Design review of an antibody Fv against a DUF2218 domain-containing protein

The starting design is an antibody Fv, a heavy chain (HC) paired with a light chain (LC), modelled on a DUF2218 domain-containing protein from Roseobacteraceae. Every structure and outcome here comes from prediction, and no binding has been measured.

Target sequence: MQLHSTFSTQRGGRYLSALCHHFGRKVEAWCDADTGWVTFPFGRCDLKQDVSGLRLVISATSQADLDRVVQVVTSHLERFAFLEHPELEWNHPAETSPSAMSEPTPHH

Starting design: VH: QVQLQQSGPELVKPGASVKISCKASGYTFTDYLMNWVKQRPGQGLEWIGRILPQDGFTNYSEKFKGKATLTADKSSSTAYMHLSSLTSVDSAVYFCARERLNLDRDDPMDYWGQGTSVTVSS VL: DILLTQSPAILSVSPGERVSLSCRASQSVSRGLHWYQQRTNGSPRPLIKYATESVSGIPSRFSGSGSGTDFTLNINSVESEDIADYFCQQVYDLPLTFGAGTKLELK

Residues are numbered sequentially along each chain, not by an antibody scheme. The Fv sits around target R25 and K26, at the end of a helix. In CDR-H3, HC D106 forms salt bridges with both, while HC L103 reaches into a hydrophobic pocket of target F23, F40, F42 and V72. In CDR-H2, HC L52, Q54 and F57 cover target K26 to E28 and P41. LC V91 and D93 hold target R25. Each round is compared with the template, the best design so far, which at first is this one.

Round 1 makes HC F57->M + LC D93->N, and predicted affinity is lower. Methionine covers target K26, V27 and E28 as the ring did, but neutral LC N93 gives up the salt bridge to target R25. New bonds from HC D55 to the target E28 backbone and from HC E99 to target K26 evidently do not compensate. Either the lost charge or the lost ring could be responsible.

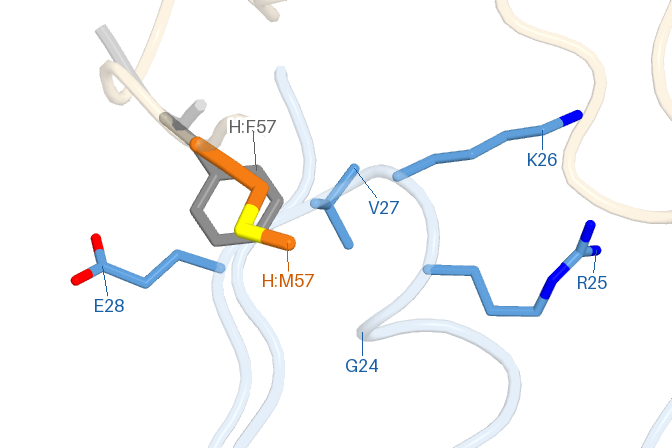
HC F57->M beside target G24 to E28, with the old side chain gray, the new one orange and target residues blue. Here and below, any dashes link polar atoms that lie close in one sampled model; the description keeps to bonds found in a majority of the models.

In round 2, HC R50->Q + LC L94->D scores about level with the template. Glutamine keeps the hydrogen bond to the target R25 backbone and removes a positive charge close to that arginine, while LC D94 adds a salt bridge to it. However, HC positions 50 and 106 both stop packing against target K26, which may cancel the better charge pairing.

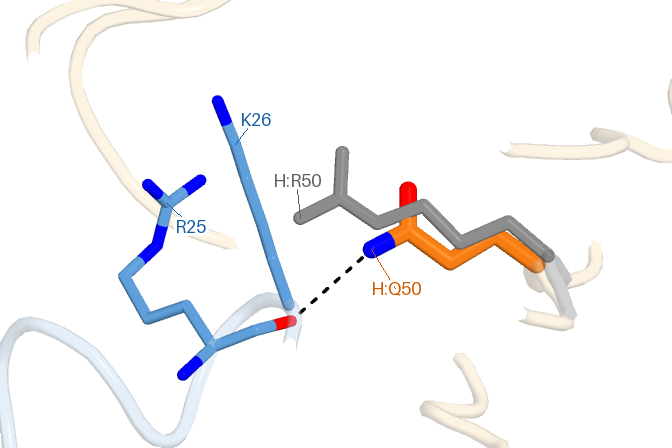
HC R50->Q with target R25 and K26.

Round 3 tests HC L52->N alone, and the substitution is computed to be strongly unfavorable. Leucine lies against target V27 and P41, whereas asparagine leaves both and only grazes target K26. A polar amide is probably a poor cover for this nonpolar patch, and a new salt bridge from HC E99 to target K26 does not rescue it.

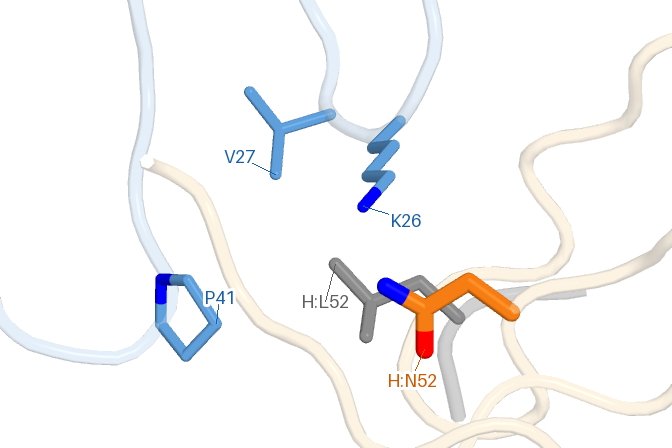
HC L52->N with target K26, V27 and P41.

HC F57->G + HC D104->Y, in round 4, is inferior by the score. Glycine removes the ring that lay across target K26, V27 and E28, leaving only a faint touch on E28. Tyrosine replaces the aspartate's hydrogen bond to target H76 with one to target S75, and packs against H76. The stripped surface at HC 57 is the likelier cost, though the pair does not separate the effects.

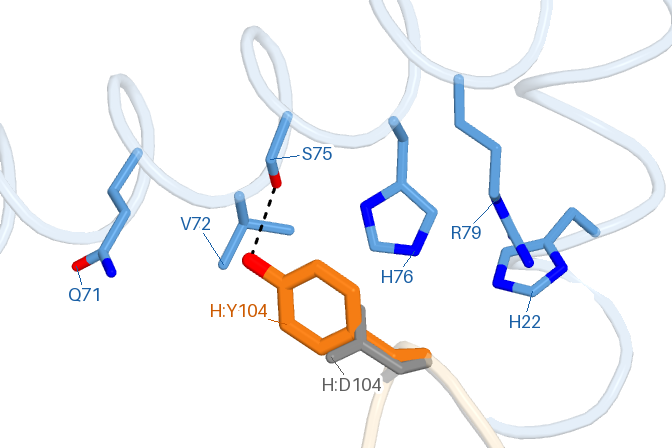
HC D104->Y among target H22, Q71, V72, S75, H76 and R79.

With HC F57->L + HC D106->V in round 5, predicted affinity is much lower. Leucine still covers target K26 and V27 but no longer E28. Valine cannot form the aspartate's salt bridges to target R25 and K26. HC L103 also loses its contact with target F42 and its backbone bond to target H76, so the disturbance seems to spread along CDR-H3.

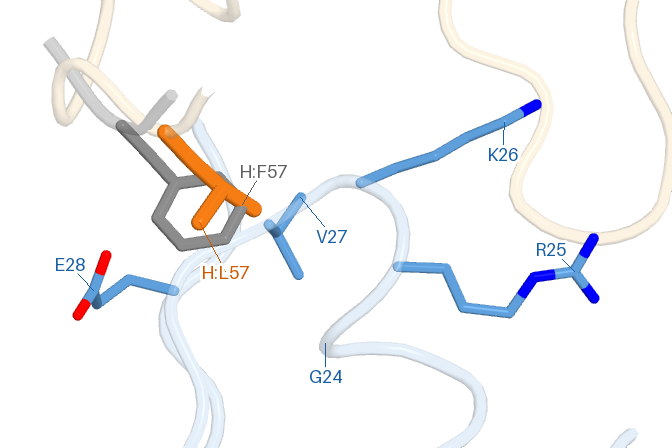
HC F57->L beside target G24 to E28.

Round 6 combines HC L52->I + HC N59->D, which is computed to be very unfavorable. The model cannot place this variant reliably, so its contacts offer no explanation. Isoleucine branches closer to the backbone and may fit target V27 and P41 poorly, but the new charge at HC 59, which only skirted target G24 to K26, could equally be at fault.

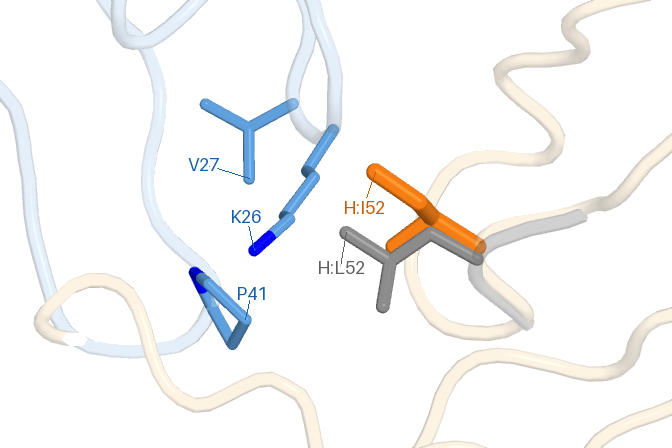
HC L52->I, overlaid on the template's pose, with target K26, V27 and P41.

Round 7 makes HC D104->N, and predicted affinity is essentially unchanged. Asparagine hydrogen-bonds to target H76 just as aspartate does. The negative charge at this position therefore appears dispensable.

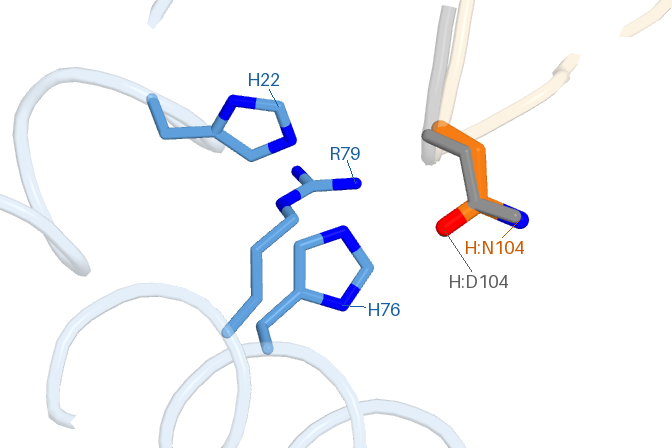
HC D104->N with target H22, H76 and R79.

In round 8, HC L103->M + HC D106->I is far inferior by the score. Methionine keeps the backbone bonds to target H22 and H76 and most of the pocket, but misses target F42. Isoleucine touches target K26 without pairing with its charge or that of R25. As in round 5, a large drop accompanies a nonpolar residue at HC 106, which suggests the aspartate matters, although neither round changes it alone.

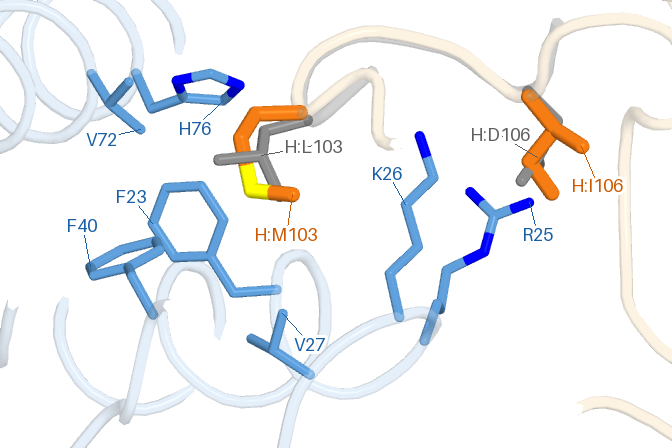
HC L103->M + HC D106->I with target F23, R25, K26, V27, F40, V72 and H76.

Round 9 tries HC L52->Q + LC Y92->F, and the pair is computed to be unfavorable. Glutamine loses the leucine's hold on target V27 and only brushes K26 and P41. LC 92 is marginal to target R25 with either ring. The likely cost is again a polar side chain over the nonpolar patch.

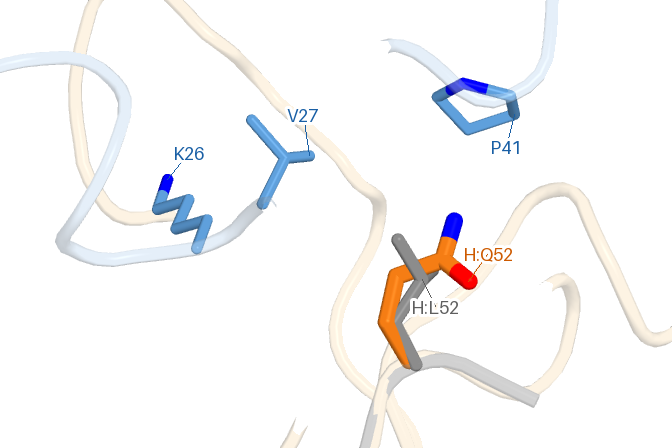
HC L52->Q with target K26, V27 and P41.

Predicted affinity is lower for round 10, HC L52->F + HC L103->F. HC F52 still meets target V27 and P41, and HC F103 keeps the leucine's pocket contacts while adding target V27. The contacts do not account for the decline. One possibility is that two larger side chains crowd each other around target V27.

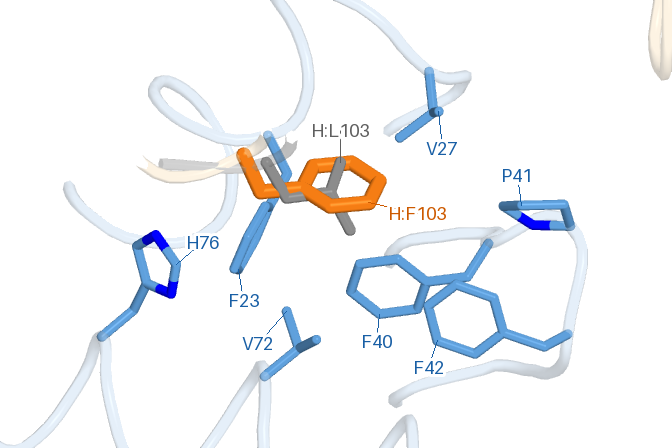
HC L103->F among target F23, V27, F40, P41, F42, V72 and H76.

Round 11, HC R50->Q + HC L103->E, is markedly inferior by the score. No dependable arrangement of the complex emerges. Since HC Q50 was tolerated with a different partner in round 2, suspicion falls on the glutamate, which would have to bury a charge among target F23, F40, F42 and V72.

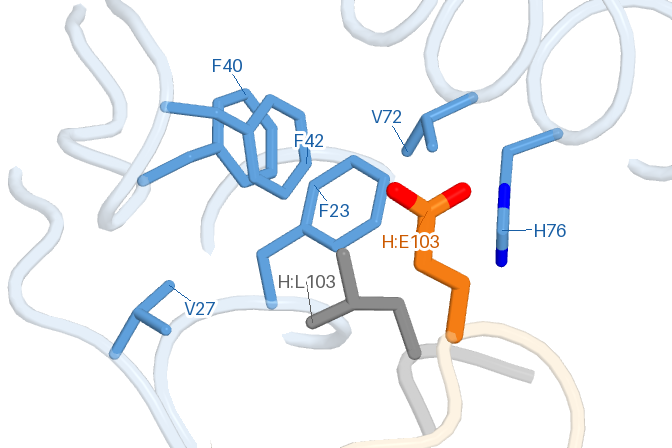
HC L103->E, overlaid on the template's pose, with target F23, V27, F40, F42, V72 and H76.

Round 12 introduces HC Q54->Y + HC R100->L, and predicted affinity is higher. Tyrosine packs on target P41, as glutamine did, and adds a hydrogen bond to its backbone. Aromatic rings generally sit well against proline. HC 100 has no consistent contact with the target before or after, but could act through loop shape or by reducing positive charge, so the credit cannot be divided. This variant becomes the template.

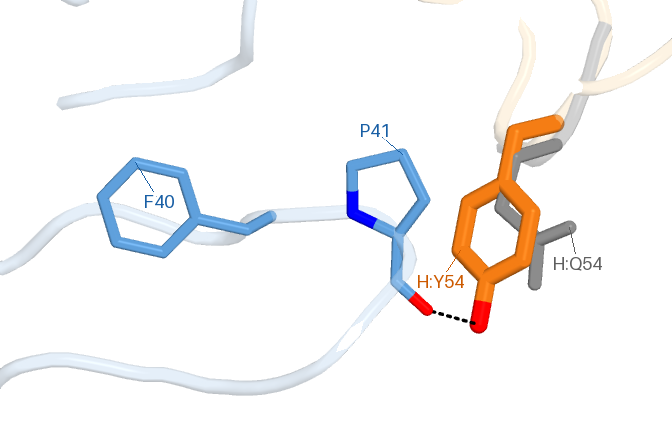
HC Q54->Y with target F40 and P41.

In round 13, HC L103->F on its own is computed to be favorable. The ring retains the backbone bonds to target H22 and H76 and the contacts with F23, F40, F42 and V72, and extends to V27, probably filling the pocket more completely. HC L52 now packs on target P41, and HC Y54 gains target F40 while losing its hydrogen bond. The result points to HC F52, or its pairing with F103, as the problem in round 10, though the template differs. HC F103 is carried forward.

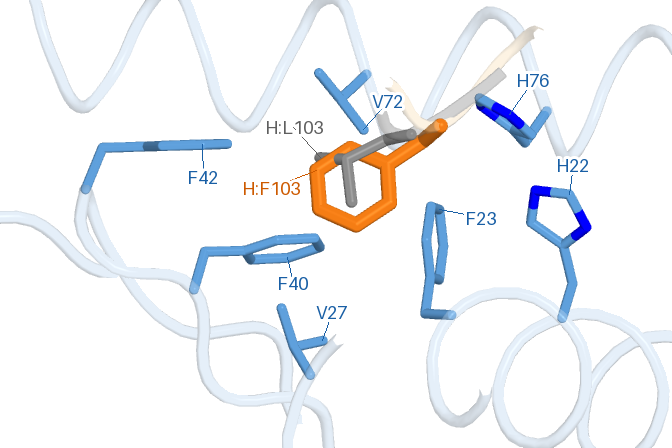
HC L103->F among target H22, F23, V27, F40, F42, V72 and H76.

HC D55->S, in round 14, makes no real difference to the score. The aspartate only skims target E28 and T39, and serine makes no lasting contact. HC L52 loses target P41 and HC Y54 loses target F40, without a clear penalty. The position seems peripheral, and the template keeps HC D55.

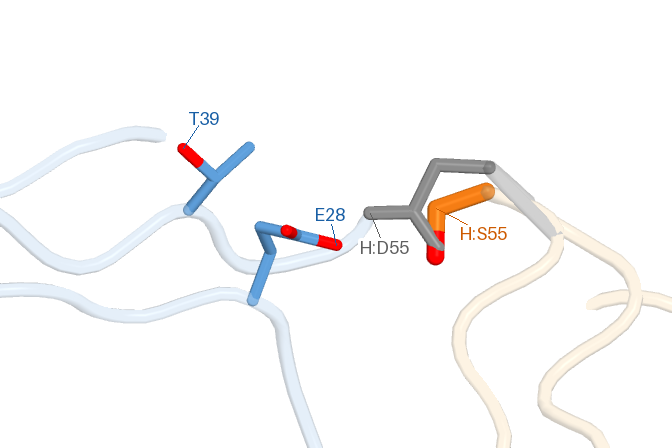
HC D55->S with target E28 and T39.

Round 15 makes HC L101->Y + HC N102->Y, and predicted affinity is far lower. In the template, HC L101 nestles against target K26, V27 and P41, and the HC N102 backbone bonds to K26. The variant's placement is too uncertain to read. Adjacent bulky rings may not fit here, or may distort the loop that presents HC F103.

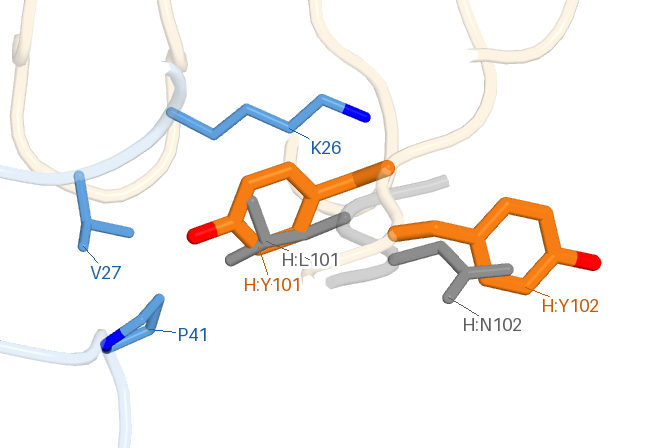
HC L101->Y + HC N102->Y with target K26, V27 and P41.

Round 16 pairs HC Y54->F + HC D104->Y, and the result is superior by the score. Phenylalanine keeps the packing on target F40 and P41, shedding a hydroxyl that has no hydrogen bond to the target in this template. HC D104, by now only loosely near target H76 and R79, gives way to a tyrosine that bonds to S75 and packs against H76. Those new contacts plausibly drive the gain, which would implicate HC G57 in round 4, but neither substitution is tested alone. Both are kept.

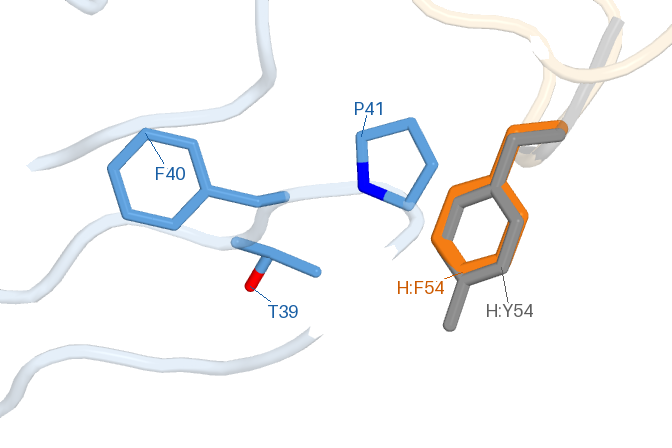
HC Y54->F with target T39, F40 and P41.

The round 16 design is the best overall, with a confidently modelled interface and a predicted affinity far higher than at the start. It carries HC Q54->F + HC R100->L + HC L103->F + HC D104->Y, with the LC unchanged.

Final design: VH: QVQLQQSGPELVKPGASVKISCKASGYTFTDYLMNWVKQRPGQGLEWIGRILPFDGFTNYSEKFKGKATLTADKSSSTAYMHLSSLTSVDSAVYFCARELLNFYRDDPMDYWGQGTSVTVSS VL: DILLTQSPAILSVSPGERVSLSCRASQSVSRGLHWYQQRTNGSPRPLIKYATESVSGIPSRFSGSGSGTDFTLNINSVESEDIADYFCQQVYDLPLTFGAGTKLELK

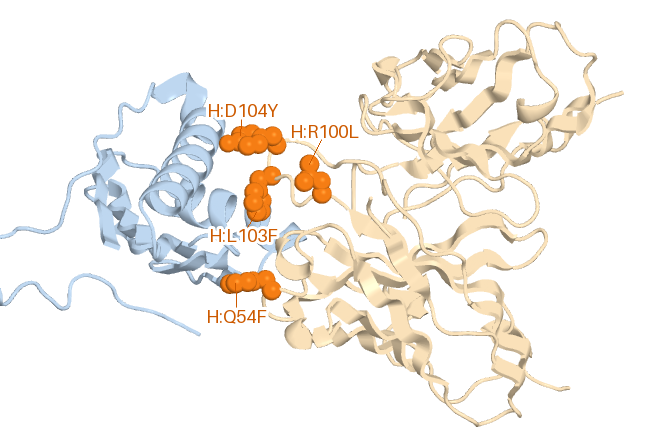
The whole final complex, with the target pale blue, the binder pale orange and side chains that differ from the start as orange spheres.

Against this target, the predictions favor aromatic packing next to an acidic grip on target R25 and K26. The best-supported gain is phenylalanine at HC 103, in the pocket of target F23, V27, F40, F42 and V72. Beside it, the best design places a ring at HC 54 over target F40 and P41, and tyrosine at HC 104 against target S75 and H76. HC D106 pairs with target R25 and K26, joined at K26 by HC E99 and by backbone bonds from HC N102 and R105. Leucine at HC 52 and 101 covers target V27 and P41, and HC F57 spans target R25 to E28. No variant replacing HC L52 or F57 matches its template.

The predictions argue most directly against a polar side chain at HC 52. On the evidence of paired substitutions, they also disfavor a charge in the HC 103 pocket, a nonpolar residue at HC 106, and bulky rings at HC 101 and 102 together. Adjusting charge at the rim, as at HC 55 or with asparagine at HC 104, brings little computed benefit.